# A minibinder against a cyanobacterial nucleotidyltransferase domain

The binder covered a mixed surface on a nucleotidyltransferase domain-containing protein from Cyanophyceae. A helical patch of leucine, valine and phenylalanine lay beside an exposed strand, with loops and charged side chains around the rim. All structures and binding outcomes described here came from computation rather than measurement.

Target sequence: MKHLQRDSVLTILSQNKADLCDRYGLISLGIFGSVARDEAREDSDMDVIVKLSKPNLFALVHLREELINLLGCEVDIIHESKALRPFFRNIIERDSIWV

Starting binder, 94 residues: PSRKRSFAKLILNFFESEVDDDDSEEELKEIIEEIKEVLKLVDPKFAEYVEKIIDKLKPKFNSEEVLKRLYKILEYYEENGGDDEVVFALLEEQ

In silico complex, binder last:
Amino acid sequence: MKHLQRDSVLTILSQNKADLCDRYGLISLGIFGSVARDEAREDSDMDVIVKLSKPNLFALVHLREELINLLGCEVDIIHESKALRPFFRNIIERDSIWV
Amino acid sequence: PSRKRSFAKLILNFFESEVDDDDSEEELKEIIEEIKEVLKLVDPKFAEYVEKIIDKLKPKFNSEEVLKRLYKILEYYEENGGDDEVVFALLEEQ
């Protein structure tokens, strides 16, 4: 199956969350966008939002590669921070599903 | 999207998330160095170009101004699919 299915993604992420928390200092892990709305198509990217206890680019790059490996698709990661613009924050709060 | 484009998008999103009004000069310097090192992992040719630009800017500008210019370069790079020759050409037109 080449389509990203919301429930399958949530299951994979839930099963791996504890390991990712241990390895990357992950505080929160969620999805948003078309997969979270159960509207994904064959060409949809996977939109992931994370919060790390000690954010840095190396950790985010490695986490992205790990998620691509786990999910078998391209992943766009957004790091949640206090500087997140209100409009974008509202979209994430509306659509996101946290594991 | 190509690996290089997706990587540039990650850096740009990190910029928008973590680089803000209250960052000190030393925090901004650390971010610049982190970006330089991460670029070497993904696109060494582009990383070399960026490092040369940063070296030219440092004597003239504080880290905030250097980051603003770096953001613009990364934005062009992302918009052009990680094609460093197109980015070089576009920046010469600026």

The binder's first helix ran across the target's Leu57, Leu60 and Val61 and reached Asp76 and His79 on the strand. Its second helix rested on target Leu57 and Phe58. Each step made substitutions in the parent, the best binder so far, and was compared with it.

## Step 1: K9L

K9L lowered predicted affinity. Binder Lys9, in the first helix, had formed a salt bridge with target Asp76, which leucine could not do. The variant could not be placed confidently on the target, so the bridge was only a plausible explanation.

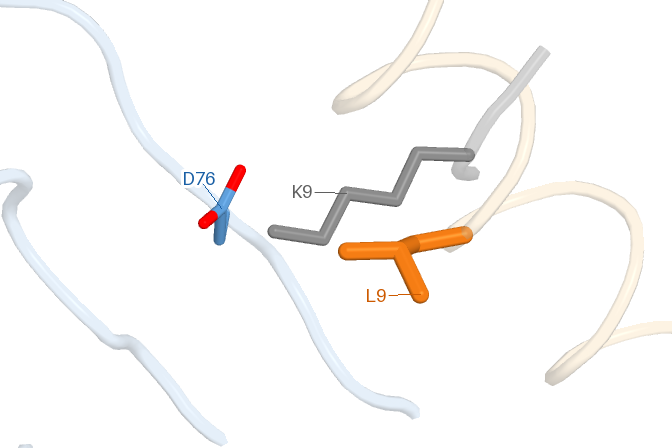
K9L near target Asp76, with the old side chain gray, the new one orange and target residues blue. Each close-up shows one of several predicted models, with close polar atoms joined by dashes; the text goes by what most predictions agree on, which may be fewer bonds.

## Step 2: I35W

Predicted affinity was lower with I35W. Binder Ile35, in the second helix, had only grazed target Leu57. No reliable binding geometry emerged, though the bulky indole may have crowded the binder's own helices.

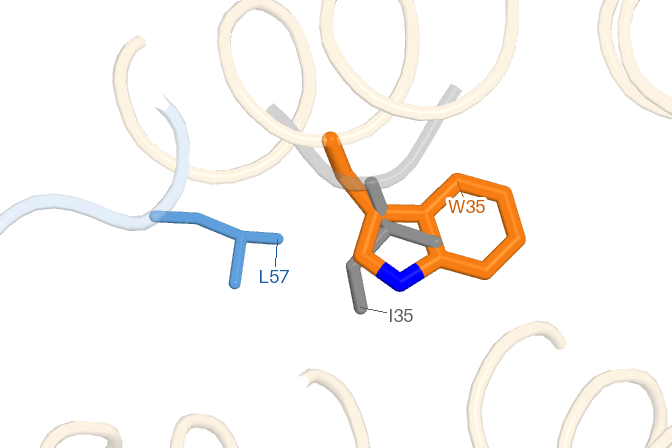
I35W beside target Leu57.

## Step 3: P1Q/V38K/L41N

P1Q/V38K/L41N gave a lower predicted affinity. Binder Val38 had packed against target Leu57 and Phe58, and binder Leu41 against Phe58, while the terminal proline had no lasting contact. Polar replacements probably suited this greasy patch poorly, but the modelled complex was too uncertain to show it.

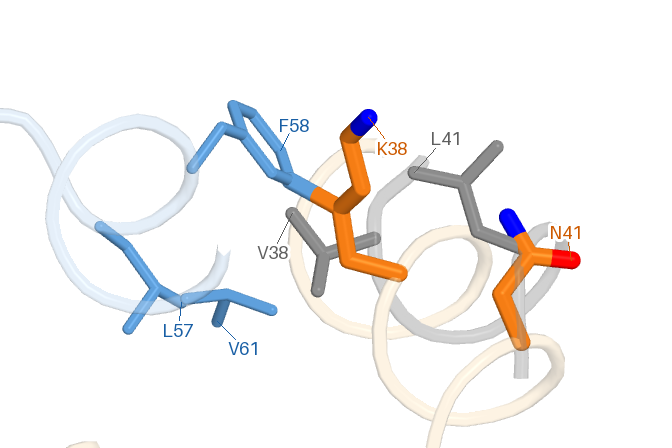
V38K/L41N with target Leu57, Phe58 and Val61.

## Step 4: L10M/N13S/D84A

With L10M/N13S/D84A, predicted affinity was much higher. Binder Asn13 had scarcely reached the target's strand, whereas Ser13 lay against target Ile78 and His79 and hydrogen-bonded to the His79 backbone. Binder Met10 kept leucine's contacts with target Leu60 and Val61, while binder Phe7 took over the one with Arg64. Position 84 of the binder stayed out of contact.

A small serine and a flexible methionine may have let the helix settle closer, although their contributions were not separated. This variant became the parent.

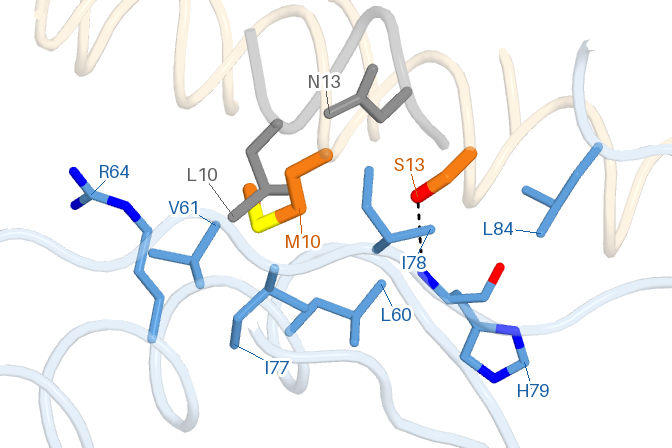
L10M/N13S with target Leu60, Val61, Arg64, Ile77, Ile78 and His79.

## Step 5: S17T

S17T reduced predicted affinity. Like serine, binder Thr17 touched and hydrogen-bonded to target His79, and it added a bond to the target's Glu80 backbone. Elsewhere, however, the binder lost contacts with target Ala83, Arg85 and Phe88. The extra methyl group perhaps nudged the helix out of its seat.

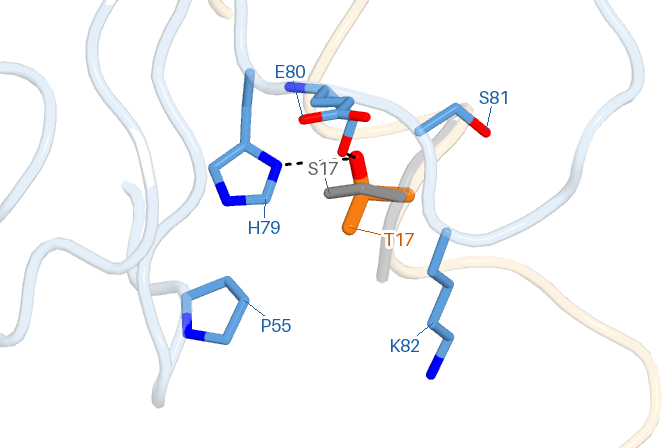
S17T among target Pro55, His79, Glu80, Ser81 and Lys82.

## Step 6: E34Q

E34Q raised predicted affinity and was carried forward. In the binder's second helix, glutamate and glutamine both hydrogen-bonded to the target's Leu57 backbone and packed against Leu57 and Phe58. The unchanged contacts did not explain the gain, but a neutral amide should be easier than a carboxylate to shield from water beside nonpolar groups.

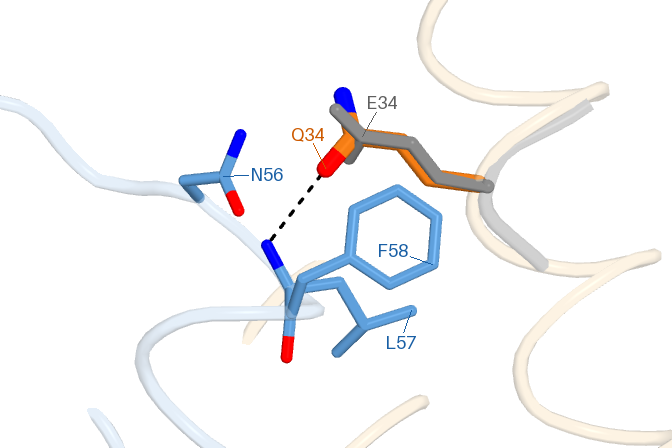
E34Q next to target Asn56, Leu57 and Phe58.

## Step 7: R3A/E16D/S17A

R3A/E16D/S17A left predicted affinity about the same, and the parent was kept. Binder Ala3 removed a positive charge near target Arg64, while Ala17 gave up a hydrogen bond to target His79. Binder residue 16 shifted from target Leu84 to Ala83. Relief of repulsion may have offset the lost bond.

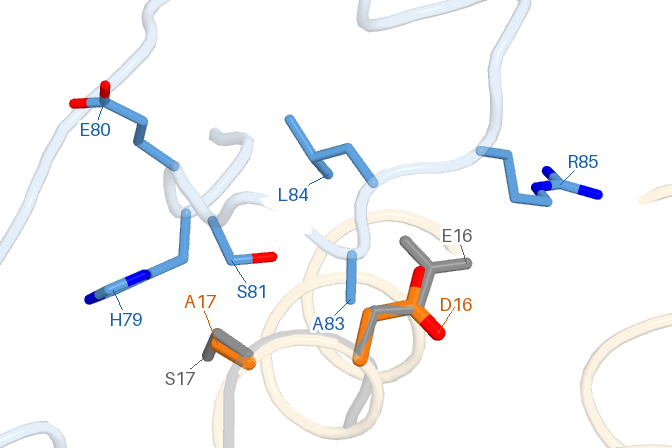
E16D/S17A along the target segment from His79 to Arg85.

## Step 8: I11V

Predicted affinity fell sharply with I11V. Binder Val11 still touched target Leu57, as isoleucine had, but binder Ser6 lost its hydrogen bond to target Arg64. Removing one carbon probably loosened the packing around Leu57, a reminder that a contact can persist while fitting less well.

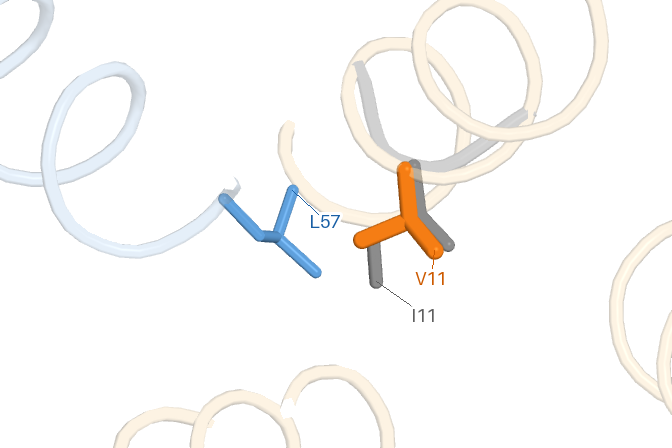
I11V against target Leu57.

## Step 9: E16D/D21E/D23N/P44K

E16D/D21E/D23N/P44K had a higher predicted affinity and became the parent. Binder Glu16 had touched target Leu84, and the shorter Asp16 reached Ala83 as well. The other positions, in a binder loop and the third helix, made no persistent target contact. They might have acted through the fold or overall charge, so the gain could not be assigned to Asp16.

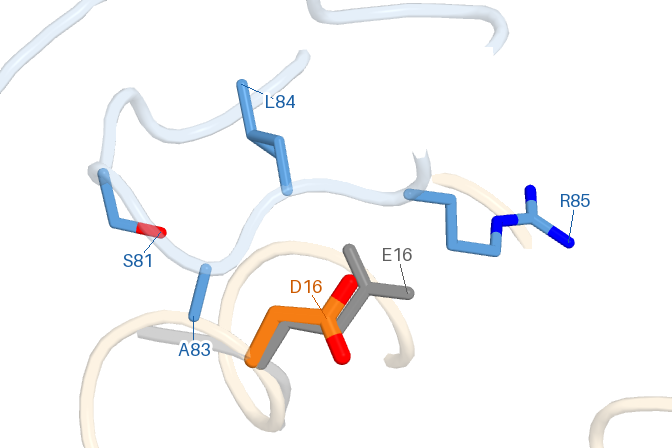
E16D facing target Ser81, Ala83, Leu84 and Arg85.

## Step 10: V38F/Y71F/E78S

A much lower predicted affinity followed V38F/Y71F/E78S. Binder Phe38 met the same target residues as valine, Leu57, Phe58 and Val61, but binder Ile11 lost Leu57, suggesting that the ring pushed the surfaces apart. In the binder's fourth helix, Phe71 packed against target Arg85 while Ser78 forfeited a salt bridge to it. New bridges from binder Arg5 to target Asp45 and Asp76 evidently did not compensate.

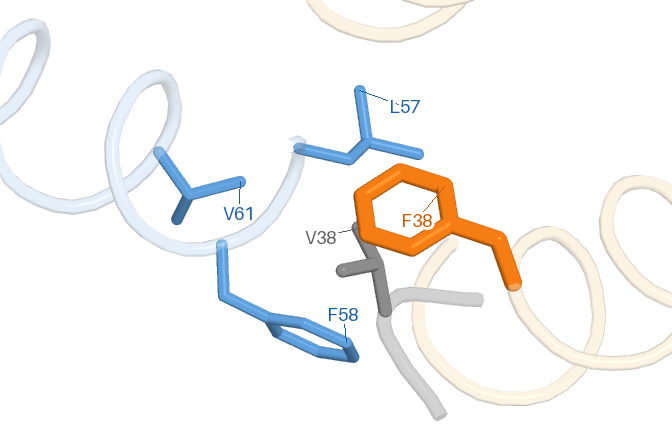
V38F with target Leu57, Phe58 and Val61.

## Step 11: I11L/Q34K/E78A

For I11L/Q34K/E78A, predicted affinity was far lower. The substitutions reshaped one binder side chain on target Leu57, put a charge in place of the amide bonded to its backbone, and removed a salt bridge to target Arg85. Any of these could have mattered, and no dependable model of the complex was obtained.

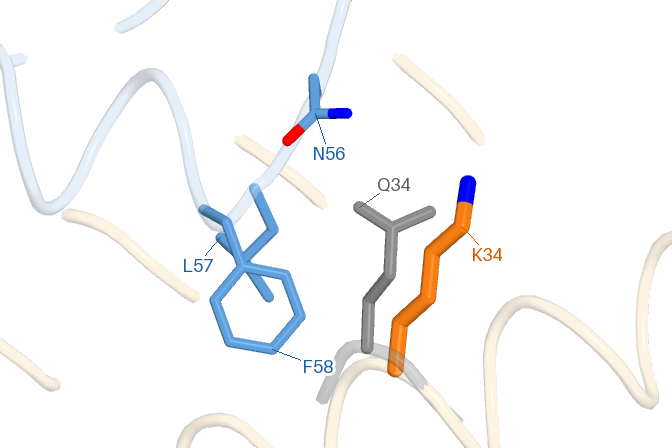
Q34K near target Asn56, Leu57 and Phe58.

## Step 12: K9M/I35M/V38I/Y71E

Predicted affinity was essentially unchanged by K9M/I35M/V38I/Y71E, which was not retained. Binder Met9 traded the salt bridge with target Asp76 for packing against Ile78 and Phe88, perhaps an even exchange. Binder Ile38 preserved valine's contacts, Met35 still only brushed target Leu57, and Glu71 made no stable contact.

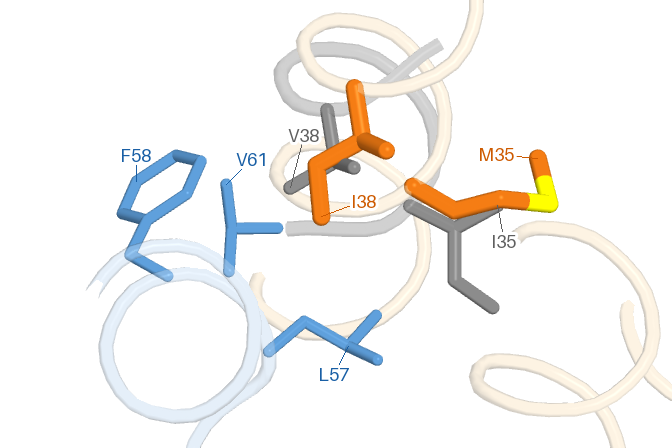
V38I/I35M beside target Leu57, Phe58 and Val61.

## Step 13: S2N/L41Y/Y71S

S2N/L41Y/Y71S increased predicted affinity. Binder Leu41, by then only skimming target Val61, gave way to a tyrosine that hydrogen-bonded to target Glu65. Binder Ser71 hydrogen-bonded to target Arg85, which the bulkier tyrosine had hardly touched. That arginine also gained a salt bridge from binder Asp16 and packing from Leu12, while binder Asn2 stayed clear of the target.

Both new hydroxyl contacts suited the charged rim, though neither was tested alone. The variant became the parent.

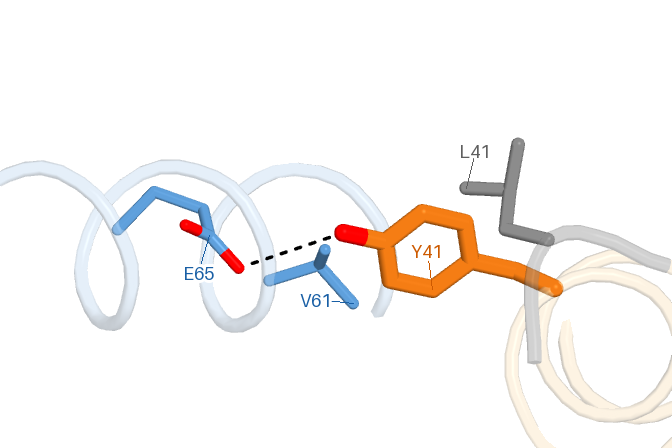
L41Y with target Val61 and Glu65.

## Step 14: F7L/F15Y/Q34M/I35L

F7L/F15Y/Q34M/I35L brought predicted affinity down. Binder Leu7 kept target Arg64 but lost Val61, and Met34 retained its packing without the hydrogen bond to the target's Leu57 backbone. Binder Tyr15 lost a marginal contact with target Arg85, and Leu35 remained peripheral. Poorer coverage of the patch and the missing backbone bond were both plausible causes.

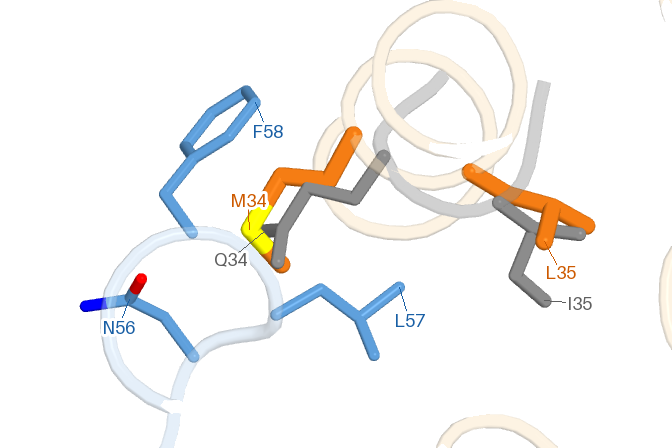
Q34M/I35L near target Asn56, Leu57 and Phe58.

## Step 15: K9L

On this parent, K9L gave a lower predicted affinity. Binder Leu9 still packed against target Phe88 but could not pair with Asp76, and binder Ser6 lost its bond to the target's Val75 backbone. Lysine apparently served two purposes, offering a hydrocarbon stem and a charged tip. Leucine also lacked the contact with target Ile78 that methionine had made in step 12.

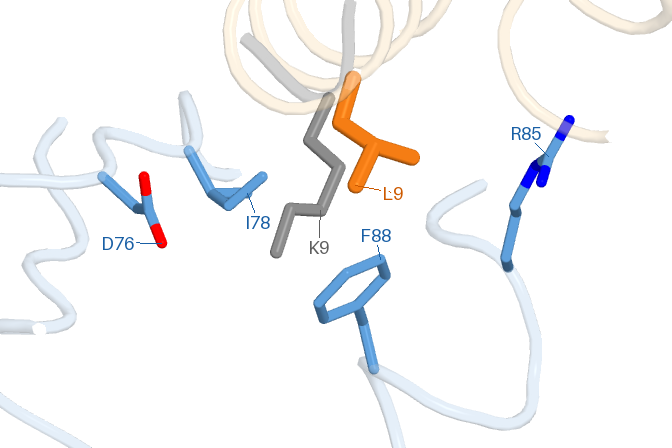
K9L among target Asp76, Ile78, Arg85 and Phe88.

## Step 16: K9L/S17A/Y41L

Predicted affinity declined with K9L/S17A/Y41L. The binder lost its salt bridge to target Asp76 and its hydrogen bonds to His79 and Glu65, keeping only nonpolar contacts at these positions. Because K9L was unfavorable by itself, the cost of the other substitutions remained unclear.

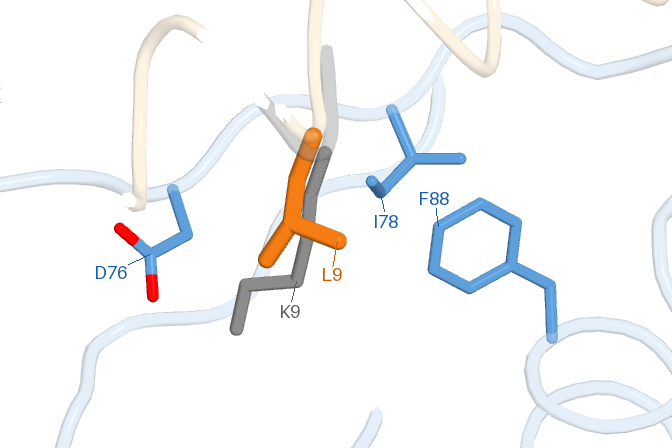
K9L with target Asp76, Ile78 and Phe88.

## Step 17: F14K/E18A/Y41F

F14K/E18A/Y41F resulted in a lower predicted affinity. Binder Phe14 had spanned target Pro55, Asn56, Leu57 and Leu60, whereas lysine reached only Leu57. Binder Ala18 lost target Pro55, and Phe41 lacked the hydroxyl for target Glu65. A slender, charged chain was probably a poor substitute for the ring, although all these losses came together.

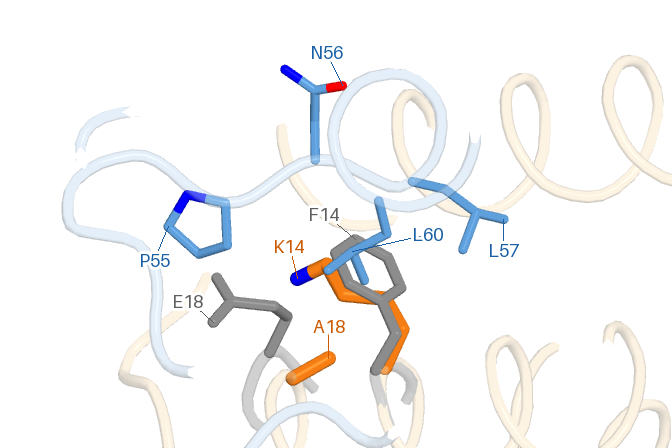
F14K/E18A over target Pro55, Asn56, Leu57 and Leu60.

## Step 18: D16I

D16I lowered predicted affinity substantially. Binder Asp16 had engaged target Arg85 through a salt bridge and a hydrogen bond to its backbone. Isoleucine packed against target Ala83 and Leu84 but could make neither polar interaction, and binder Leu12 and Glu75 also lost Arg85. The aspartate appeared to organize a network around that arginine.

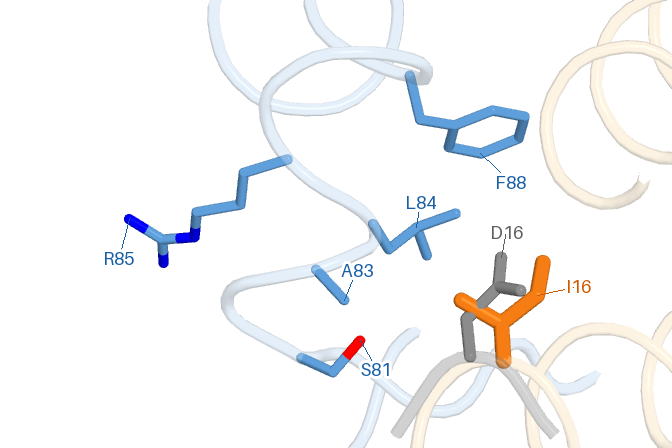
D16I facing target Ser81, Ala83, Leu84, Arg85 and Phe88.

## Step 19: K9L/S17A/E64K

With K9L/S17A/E64K, predicted affinity dropped steeply. Binder Leu9 and Ala17 kept their packing against target Phe88 and His79 but lost the polar links to Asp76 and His79. Binder residue 64, in the fourth helix, had no steady target contact before or after. The contacts did not explain why the drop exceeded that in step 16.

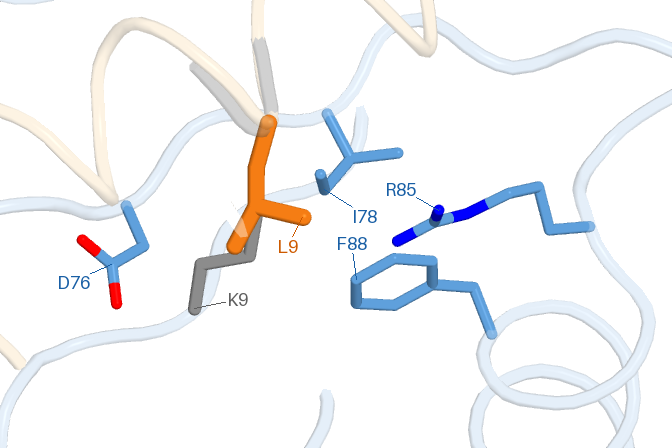
K9L near target Asp76, Ile78, Arg85 and Phe88.

## The final design

The best design came from step 13 and combined the substitutions of steps 4, 6, 9 and 13. Its modelled interface was confident, and its predicted affinity was much higher than that of the starting binder.

Final sequence: PNRKRSFAKMILSFFDSEVDEDNSEEELKEIIEQIKEVLKYVDKKFAEYVEKIIDKLKPKFNSEEVLKRLSKILEYYEENGGDAEVVFALLEEQ

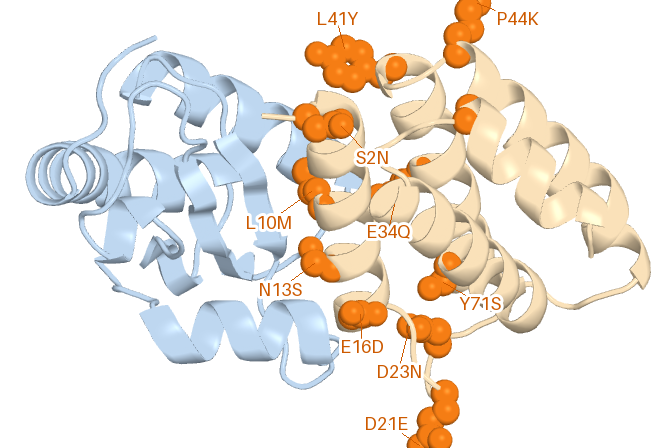
The final complex, with the target pale blue, the binder pale orange and side chains that differ from the start shown as orange spheres.

## What the target wants from a binder

The predictions favored closely fitted nonpolar side chains over the target's Leu57, Phe58, Leu60 and Val61. Binder Phe7, Met10, Ile11, Phe14 and Val38 supplied them, with the clearest evidence for isoleucine over valine at position 11. At the edge of this patch, neutral Gln34 was preferred to glutamate and kept the hydrogen bond to the target's backbone.

Around the patch, the predictions favored matched polar groups. Binder Lys9 paired with target Asp76, small serines at 13 and 17 fitted against target His79, and binder Tyr41 reached target Glu65. Binder Asp16, supported by Ser71 and Glu75, held target Arg85.

Single substitutions argued against leucine at binder position 9, valine at 11, isoleucine at 16, threonine at 17 and tryptophan at 35. Combined substitutions suggested, less firmly, avoiding lysine at 14, 34 or 38, an aromatic ring at 38, and loss of the acid at 78.